Side-chain chemistry of a nanobody against a DUF3247 family protein

How does a binder grip a surface where greasy, polar and charged groups lie side by side? This site on a DUF3247 family protein offers a helix bearing small side chains and a histidine, close to a patch of aspartates and an arginine. Covering the nonpolar parts is favorable, but each polar group stripped of water needs a new partner. All structures and binding effects here, however plausible, are computed rather than measured.

Target sequence: MPKYAPHVYTEQAQIATLEHWVKLLDGQERVRIELDDGSMIAGTVAVRPTIQTYRDEQEREGSNGQLRIDHLDASQEPQWIWMDRIVAVHPMPLGAPQVMP

Starting nanobody: EVQLVESGGGVVQPGRSLRLSCAASGFALYNYGMHWVRQAPGKGLEWIGNIFADDYTAYNPSLKSLVTISRDDSTNTLYLQMNSLRAEDTAIYYCARLRYRSVRSGPNFDYWGKGTLVTVSS

The two are predicted to dock like this:
Amino acid sequence: MPKYAPHVYTEQAQIATLEHWVKLLDGQERVRIELDDGSMIAGTVAVRPTIQTYRDEQEREGSNGQLRIDHLDASQEPQWIWMDRIVAVHPMPLGAPQVMP
Amino acid sequence: EVQLVESGGGVVQPGRSLRLSCAASGFALYNYGMHWVRQAPGKGLEWIGNIFADDYTAYNPSLKSLVTISRDDSTNTLYLQMNSLRAEDTAIYYCARLRYRSVRSGPNFDYWGKGTLVTVSS
């Protein structure tokens, strides 16, 4: 069964941007993610994301990826986001300053 | 205001190397993703690669072994190094500034240079 995503991408520059997010998330425990709706998500990346092949609702094949963010407050549910929504990734090494922009 | 000016093109022999420059003014290069693209005669635009604000580079897989993108922040200049040039590398080469909100919102190349012509000929 093919995997489905709301959006898929085939252009090399689009895929390069998605892979760049994978690179920035690699080896980082704490991150702050800016999304295209103006929201921010802060948490940990327990599972390294991958860019995979999906189909959209029109059965077009292309690339996308899903990212799981586990909140720093363990009482909150993990968030799953589609990586094509990411505007910026800010690595936050353990012990980083608590004051944010 | 914002300008991108490519230079360094010209006629070169096959097998030679060439470095193109893109001088930027009106903004700091390190705040943006910057791209090189080319257009061969009678063909569409071909993406060469880009350098992200954090210096991470990505390249068209078919060109990856032949090209290198770098940036000199002190001179606000973007570079494209091309090696082992072939006749098929004859094209107009452009630098472009990309403004993404996200991949979903799509690329917005808000400024382009006028291009510099590279002709690879014996």

Numbering runs sequentially along each chain and follows no antibody scheme. Every substitution is in the binder and is made on the incumbent, the best design so far.

1. How does a variant with F52->Q and R104->Y fare against the starting design? In CDR2, F52 rests on target T17 and H20. In CDR3, R104 contacts target H7, D84 and R85, forming a salt bridge and a backbone hydrogen bond with D84. Prediction: It fares worse. Neither new side chain can be placed reliably. Losing the ring or the charge could be responsible, but the two effects cannot be separated here.

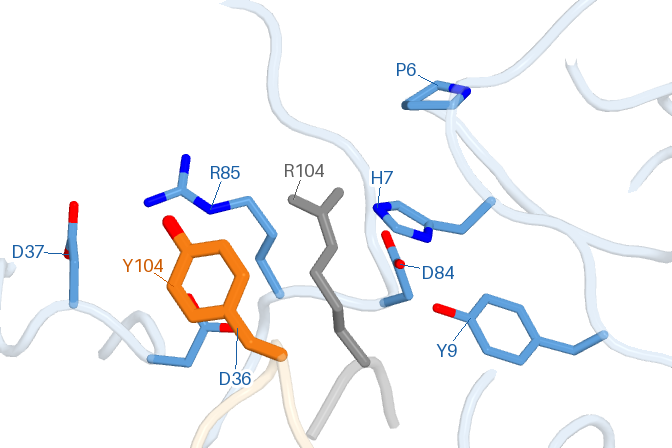
R104->Y overlaid on the earlier pose, with the old side chain gray, the new one orange, and target residues including H7, D84 and R85 blue. Only one of the repeated predictions is pictured each time, with dashes for its possible hydrogen bonds; some don't hold up in repeat predictions, and the text doesn't count them.

2. Does V103->T compromise binding? In CDR3, V103 nestles among target Y9, Q14, T17, L18 and D84, hydrogen-bonding backbone to backbone with D84. Prediction: Yes, binding is compromised. The new contacts are uncertain. Threonine has nearly the shape of valine, so the likely cost is burying a hydroxyl where a methyl sat.

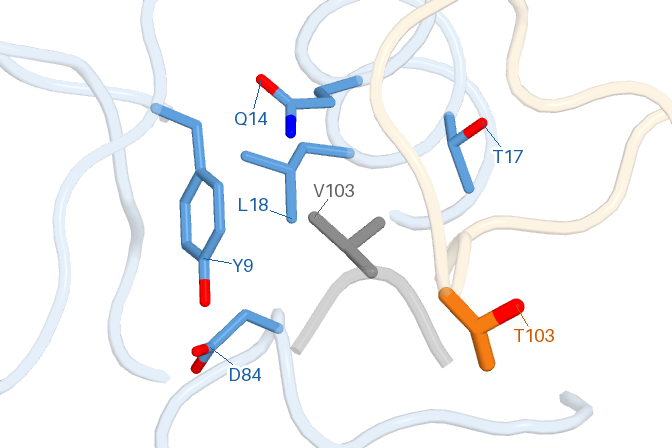
V103->T overlaid on the earlier pose, among target Y9, Q14, T17, L18 and D84.

3. Would you keep G106->Y or drop it? This CDR3 glycine has no lasting contact with the target. Prediction: Keep it; binding improves, and this variant becomes the incumbent. Y106 lies against target Q14, probably covering surface that glycine cannot reach.

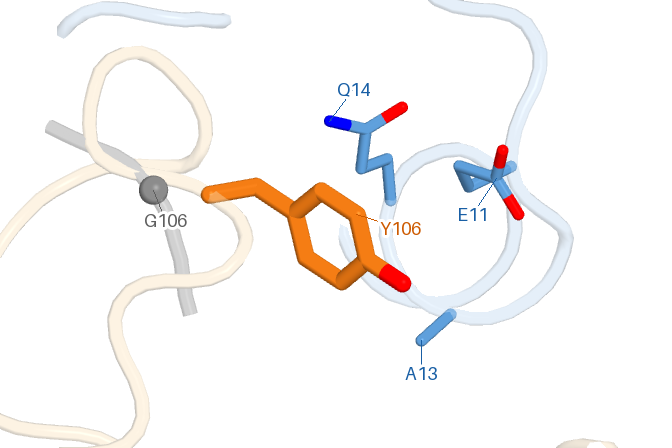
G106->Y beside target E11, A13 and Q14.

4. How does Y106->F compare with the incumbent, whose tyrosine leans on target Q14? Prediction: It fares about equally, and Y106 stays. Phenylalanine contacts target A13 and Q14, which suggests that the ring does the work and the hydroxyl is dispensable.

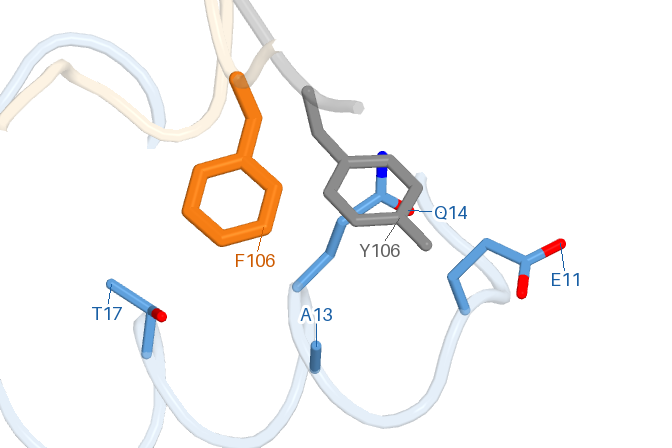
Y106->F beside target E11, A13, Q14 and T17.

5. Does D54->M weaken binding? This CDR2 aspartate sits against target H20 and hydrogen-bonds to it. Prediction: Yes, severely. No dependable arrangement of the complex emerges. Methionine is a poor hydrogen-bond acceptor, so the histidine plausibly loses a partner that nonpolar bulk cannot replace.

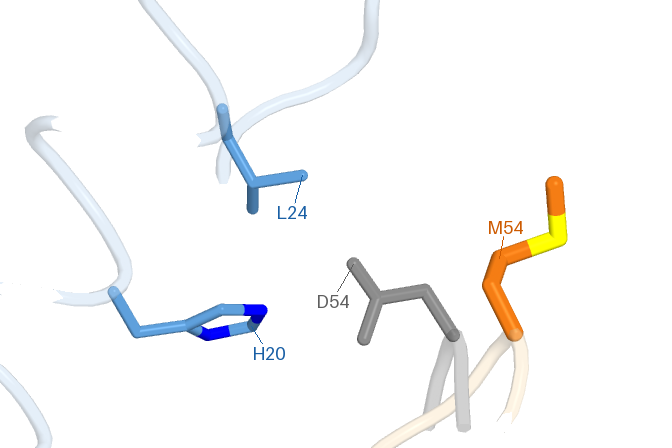
D54->M overlaid on the earlier pose, near target H20 and L24.

6. Would you keep a variant with A58->L and V103->L? A58, in CDR2, just grazes target A16, while V103 occupies the niche around target Y9 and L18. Prediction: Drop it; binding suffers. Where the leucines settle is unclear. Both add bulk, and either could crowd the interface.

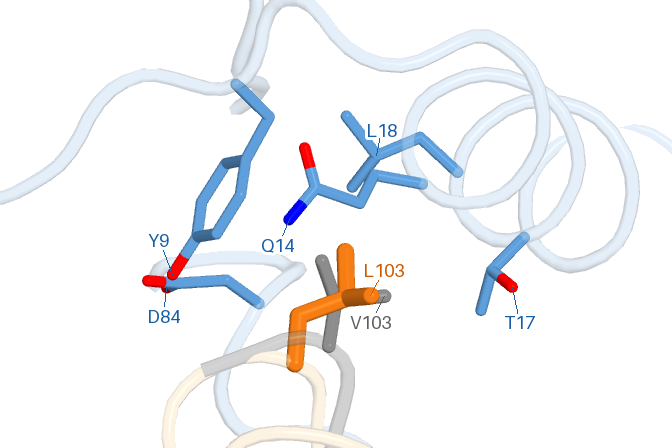
V103->L among target Y9, Q14, T17, L18 and D84.

7. How does Y106->R fare, replacing the ring that meets target Q14? Prediction: It fares worse than the incumbent. The arginine's contacts cannot be assigned with confidence. Since tyrosine and phenylalanine both serve, a flat aromatic face seems to suit this spot better than a flexible, charged chain.

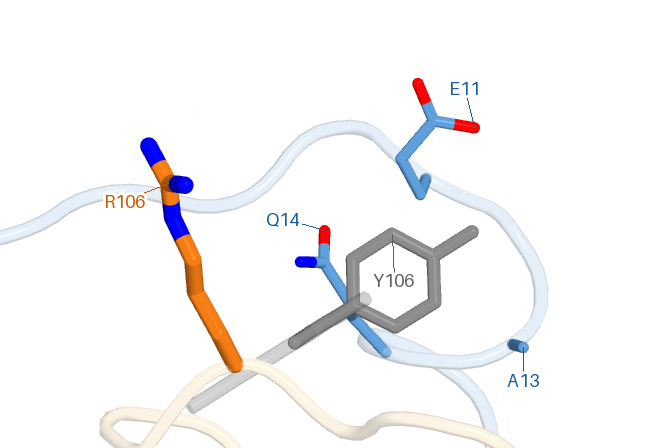
Y106->R near target E11, A13 and Q14.

8. Is binding compromised by F52->I? The phenylalanine lies across target T17 and H20. Prediction: Yes, and by a large margin. The bound geometry is unresolved, but hydrophobicity alone appears insufficient, perhaps because branched isoleucine cannot reproduce the ring's broad contact.

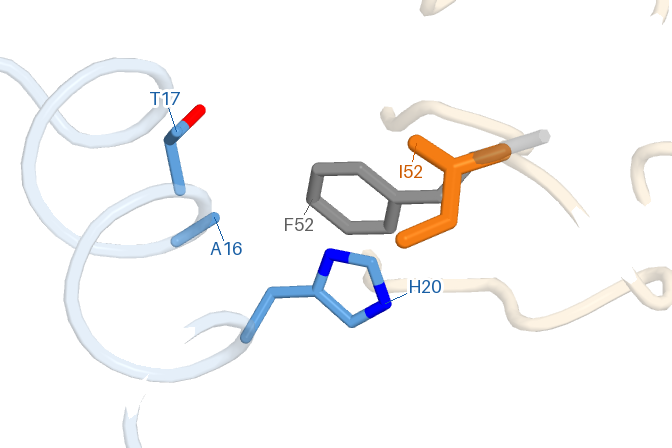
F52->I overlaid on the earlier pose, beside target A16, T17 and H20.

9. Should G33->I be kept or dropped? G33 lies in CDR1 and makes no steady contact with the target. Prediction: Keep it; binding improves, giving a new incumbent. Isoleucine makes no steady contact either, so the interface does not explain the gain. It might brace the neighboring binder loops.

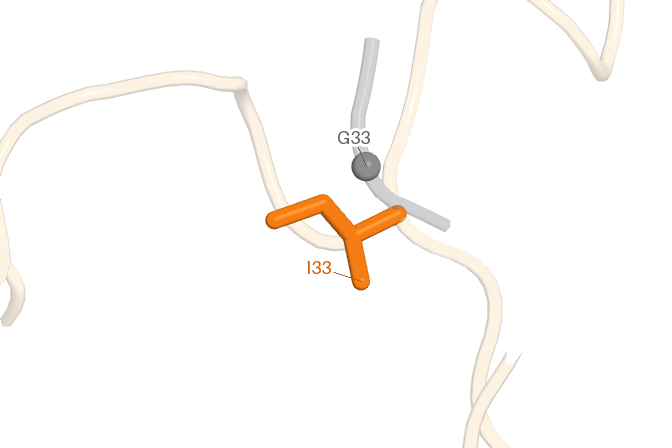
G33->I, with no target residue near enough to draw.

10. How does V103->K compare with the incumbent? The valine is tucked against target Y9, L18 and their neighbors. Prediction: It fares far worse. No trustworthy pose results. Although target D84 is nearby, a long, charged side chain probably fits badly in a niche suited to a compact hydrocarbon.

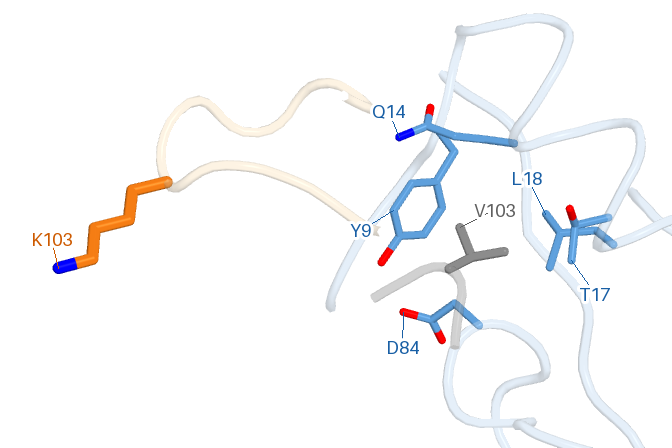
V103->K overlaid on the earlier pose, among target Y9, Q14, T17, L18 and D84.

11. Does F52->H, exchanging the ring on target T17 and H20 for another ring, compromise binding? Prediction: Yes, greatly. The histidine's placement is doubtful. Read alongside the glutamine and isoleucine variants, this suggests that the position needs a ring both large and nonpolar.

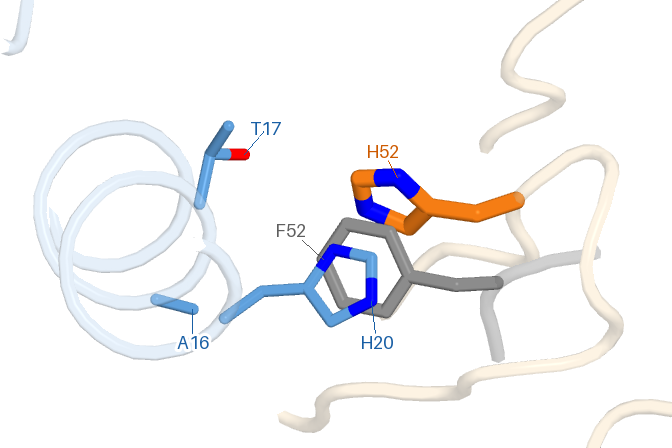
F52->H beside target A16, T17 and H20.

12. Would you keep H35->M? This CDR1 histidine only brushes target A13. Prediction: Drop it; binding suffers. Methionine touches the same alanine just as lightly, leaving the loss unexplained by contacts.

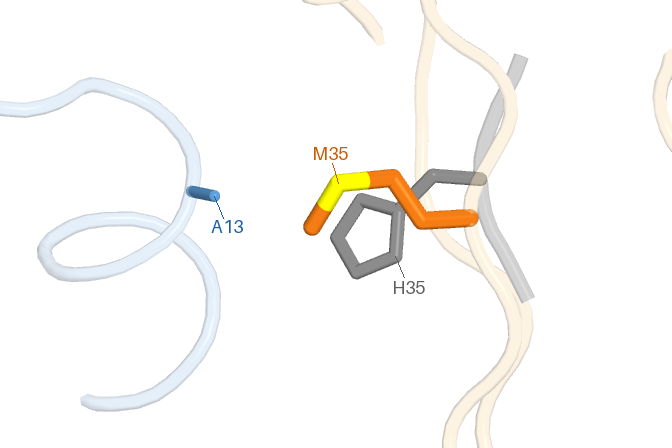
H35->M near target A13.

13. How does S105->Q fare? This CDR3 serine has no consistent partner on the target. Prediction: It fares better and becomes the incumbent. Q105 rests against target D36 and hydrogen-bonds to its backbone. The longer side chain presumably bridges a gap that serine cannot.

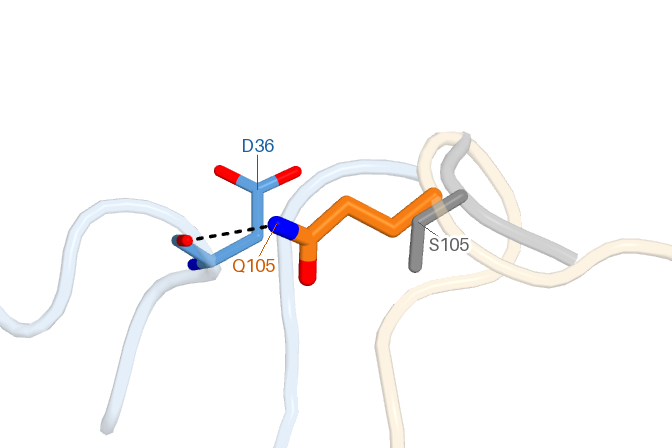
S105->Q beside target D36.

14. Does D110->G impair binding? D110, late in CDR3, holds no steady contact with the target. Prediction: Yes, binding is heavily impaired. Glycine also lacks a target partner, so contacts offer no explanation. The aspartate may support the loop's shape, which flexible glycine would loosen.

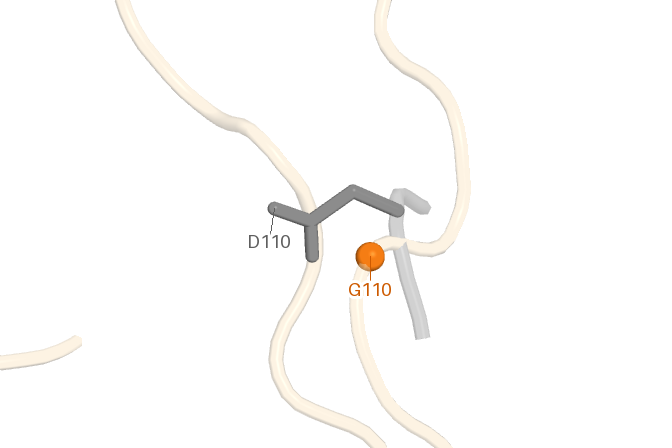
D110->G, with no target residue near enough to draw.

15. Would you keep or drop A58->I, where alanine makes glancing contact with target A16? Prediction: Drop it; binding suffers badly. The complex cannot be modelled with confidence. As the earlier leucine variant also allows, there may simply be no room here for a large side chain.

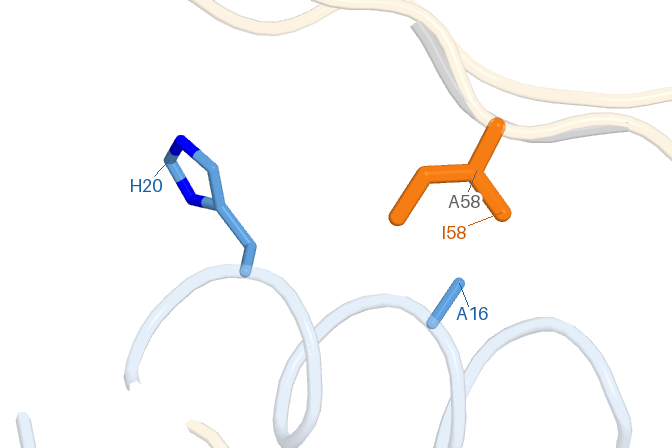
A58->I overlaid on the earlier pose, near target A16 and H20.

16. How do R99->N and P107->G fare together? Both lie in CDR3, where R99 has no steady target contact and P107 skims target Q14. Prediction: The variant fares better and takes over as incumbent. Neither new residue steadily touches the target, but their neighbors' contacts change. Binder Y100 gains packing against target T17 and a hydrogen bond to the backbone of target I86. Binder R101 now hydrogen-bonds to the backbone of target D36, while binder Q105 loses its bond there. The loop probably resettles, though neither substitution can be credited alone.

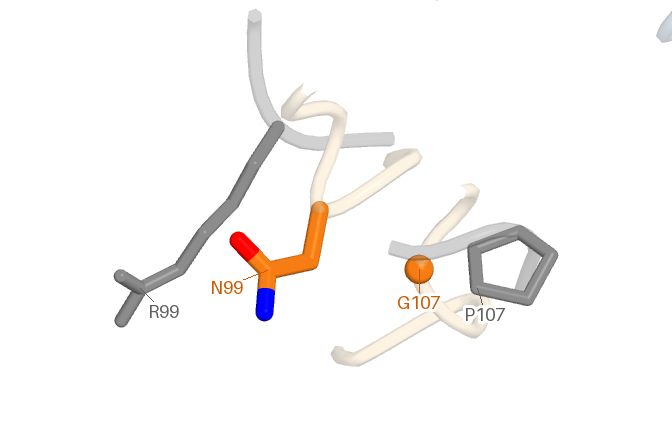
P107->G and R99->N, with the old binder overlaid on the new pose and no target residue near enough to draw.

17. Does R104->Q compromise binding? The arginine lies against target H7, D84 and R85, forming a salt bridge with D84 despite the nearby positive charge of R85. Prediction: Yes, severely. Q104 still touches target H7 and D84 and retains the backbone bond to D84, but a neutral hydrogen bond replaces the salt bridge. Binder Y100 loses its packing on target W21 and V87 and its bond to I86, although binder Q105 regains its bond to target D36. The charge pair likely helps anchor the whole loop.

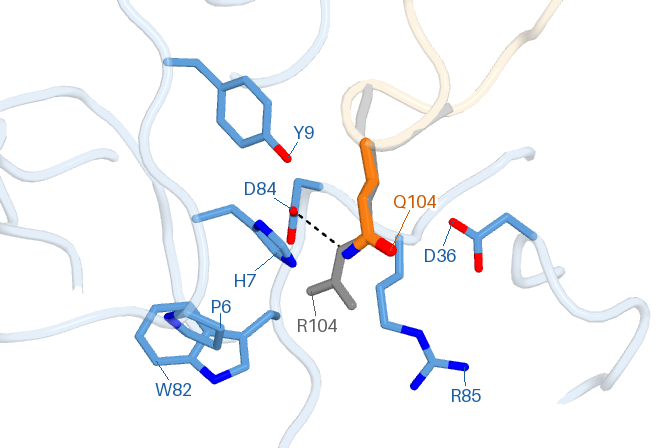
R104->Q among target residues including H7, D84 and R85.

The best design overall is variant 16, which carries G33->I, R99->N, S105->Q, G106->Y and P107->G. It is predicted to bind far better than the start, and its interface is modelled with confidence.

Final nanobody: EVQLVESGGGVVQPGRSLRLSCAASGFALYNYIMHWVRQAPGKGLEWIGNIFADDYTAYNPSLKSLVTISRDDSTNTLYLQMNSLRAEDTAIYYCARLNYRSVRQYGNFDYWGKGTLVTVSS

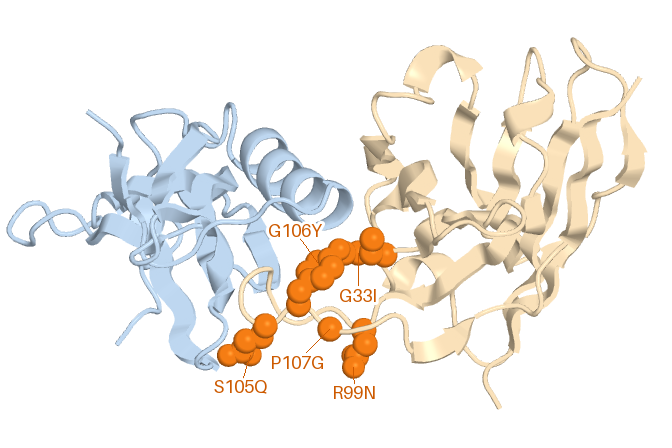
The whole final complex, with the target pale blue, the binder pale orange, and side chains that differ from the start as orange spheres.

So what does this target want? In the binder's CDR3, the predictions favor a compact, nonpolar valine at 103, an arginine at 104 to pair with target D84, and an aromatic ring at 106 against target A13 and Q14. Around these, binder Y100 lies on target T17, W21 and V87, while the polar binder residues R101, S102 and Q105 gather at target D36.

Along the target helix, they favor phenylalanine at binder position 52 and hydrogen-bonding aspartate at 54, both meeting target H20. Binder W47, Y56 and N60 also contact this helix, though no variant tests them. Positions with little or no target contact matter too, with binder I33, H35, D110 and the pair N99 and G107 all preferred.

The predictions argue against polarity or charge at binder position 103, bulk at 58, giving up the ring at 52 or 106, and removing the charged side chain at 54, 104 or 110.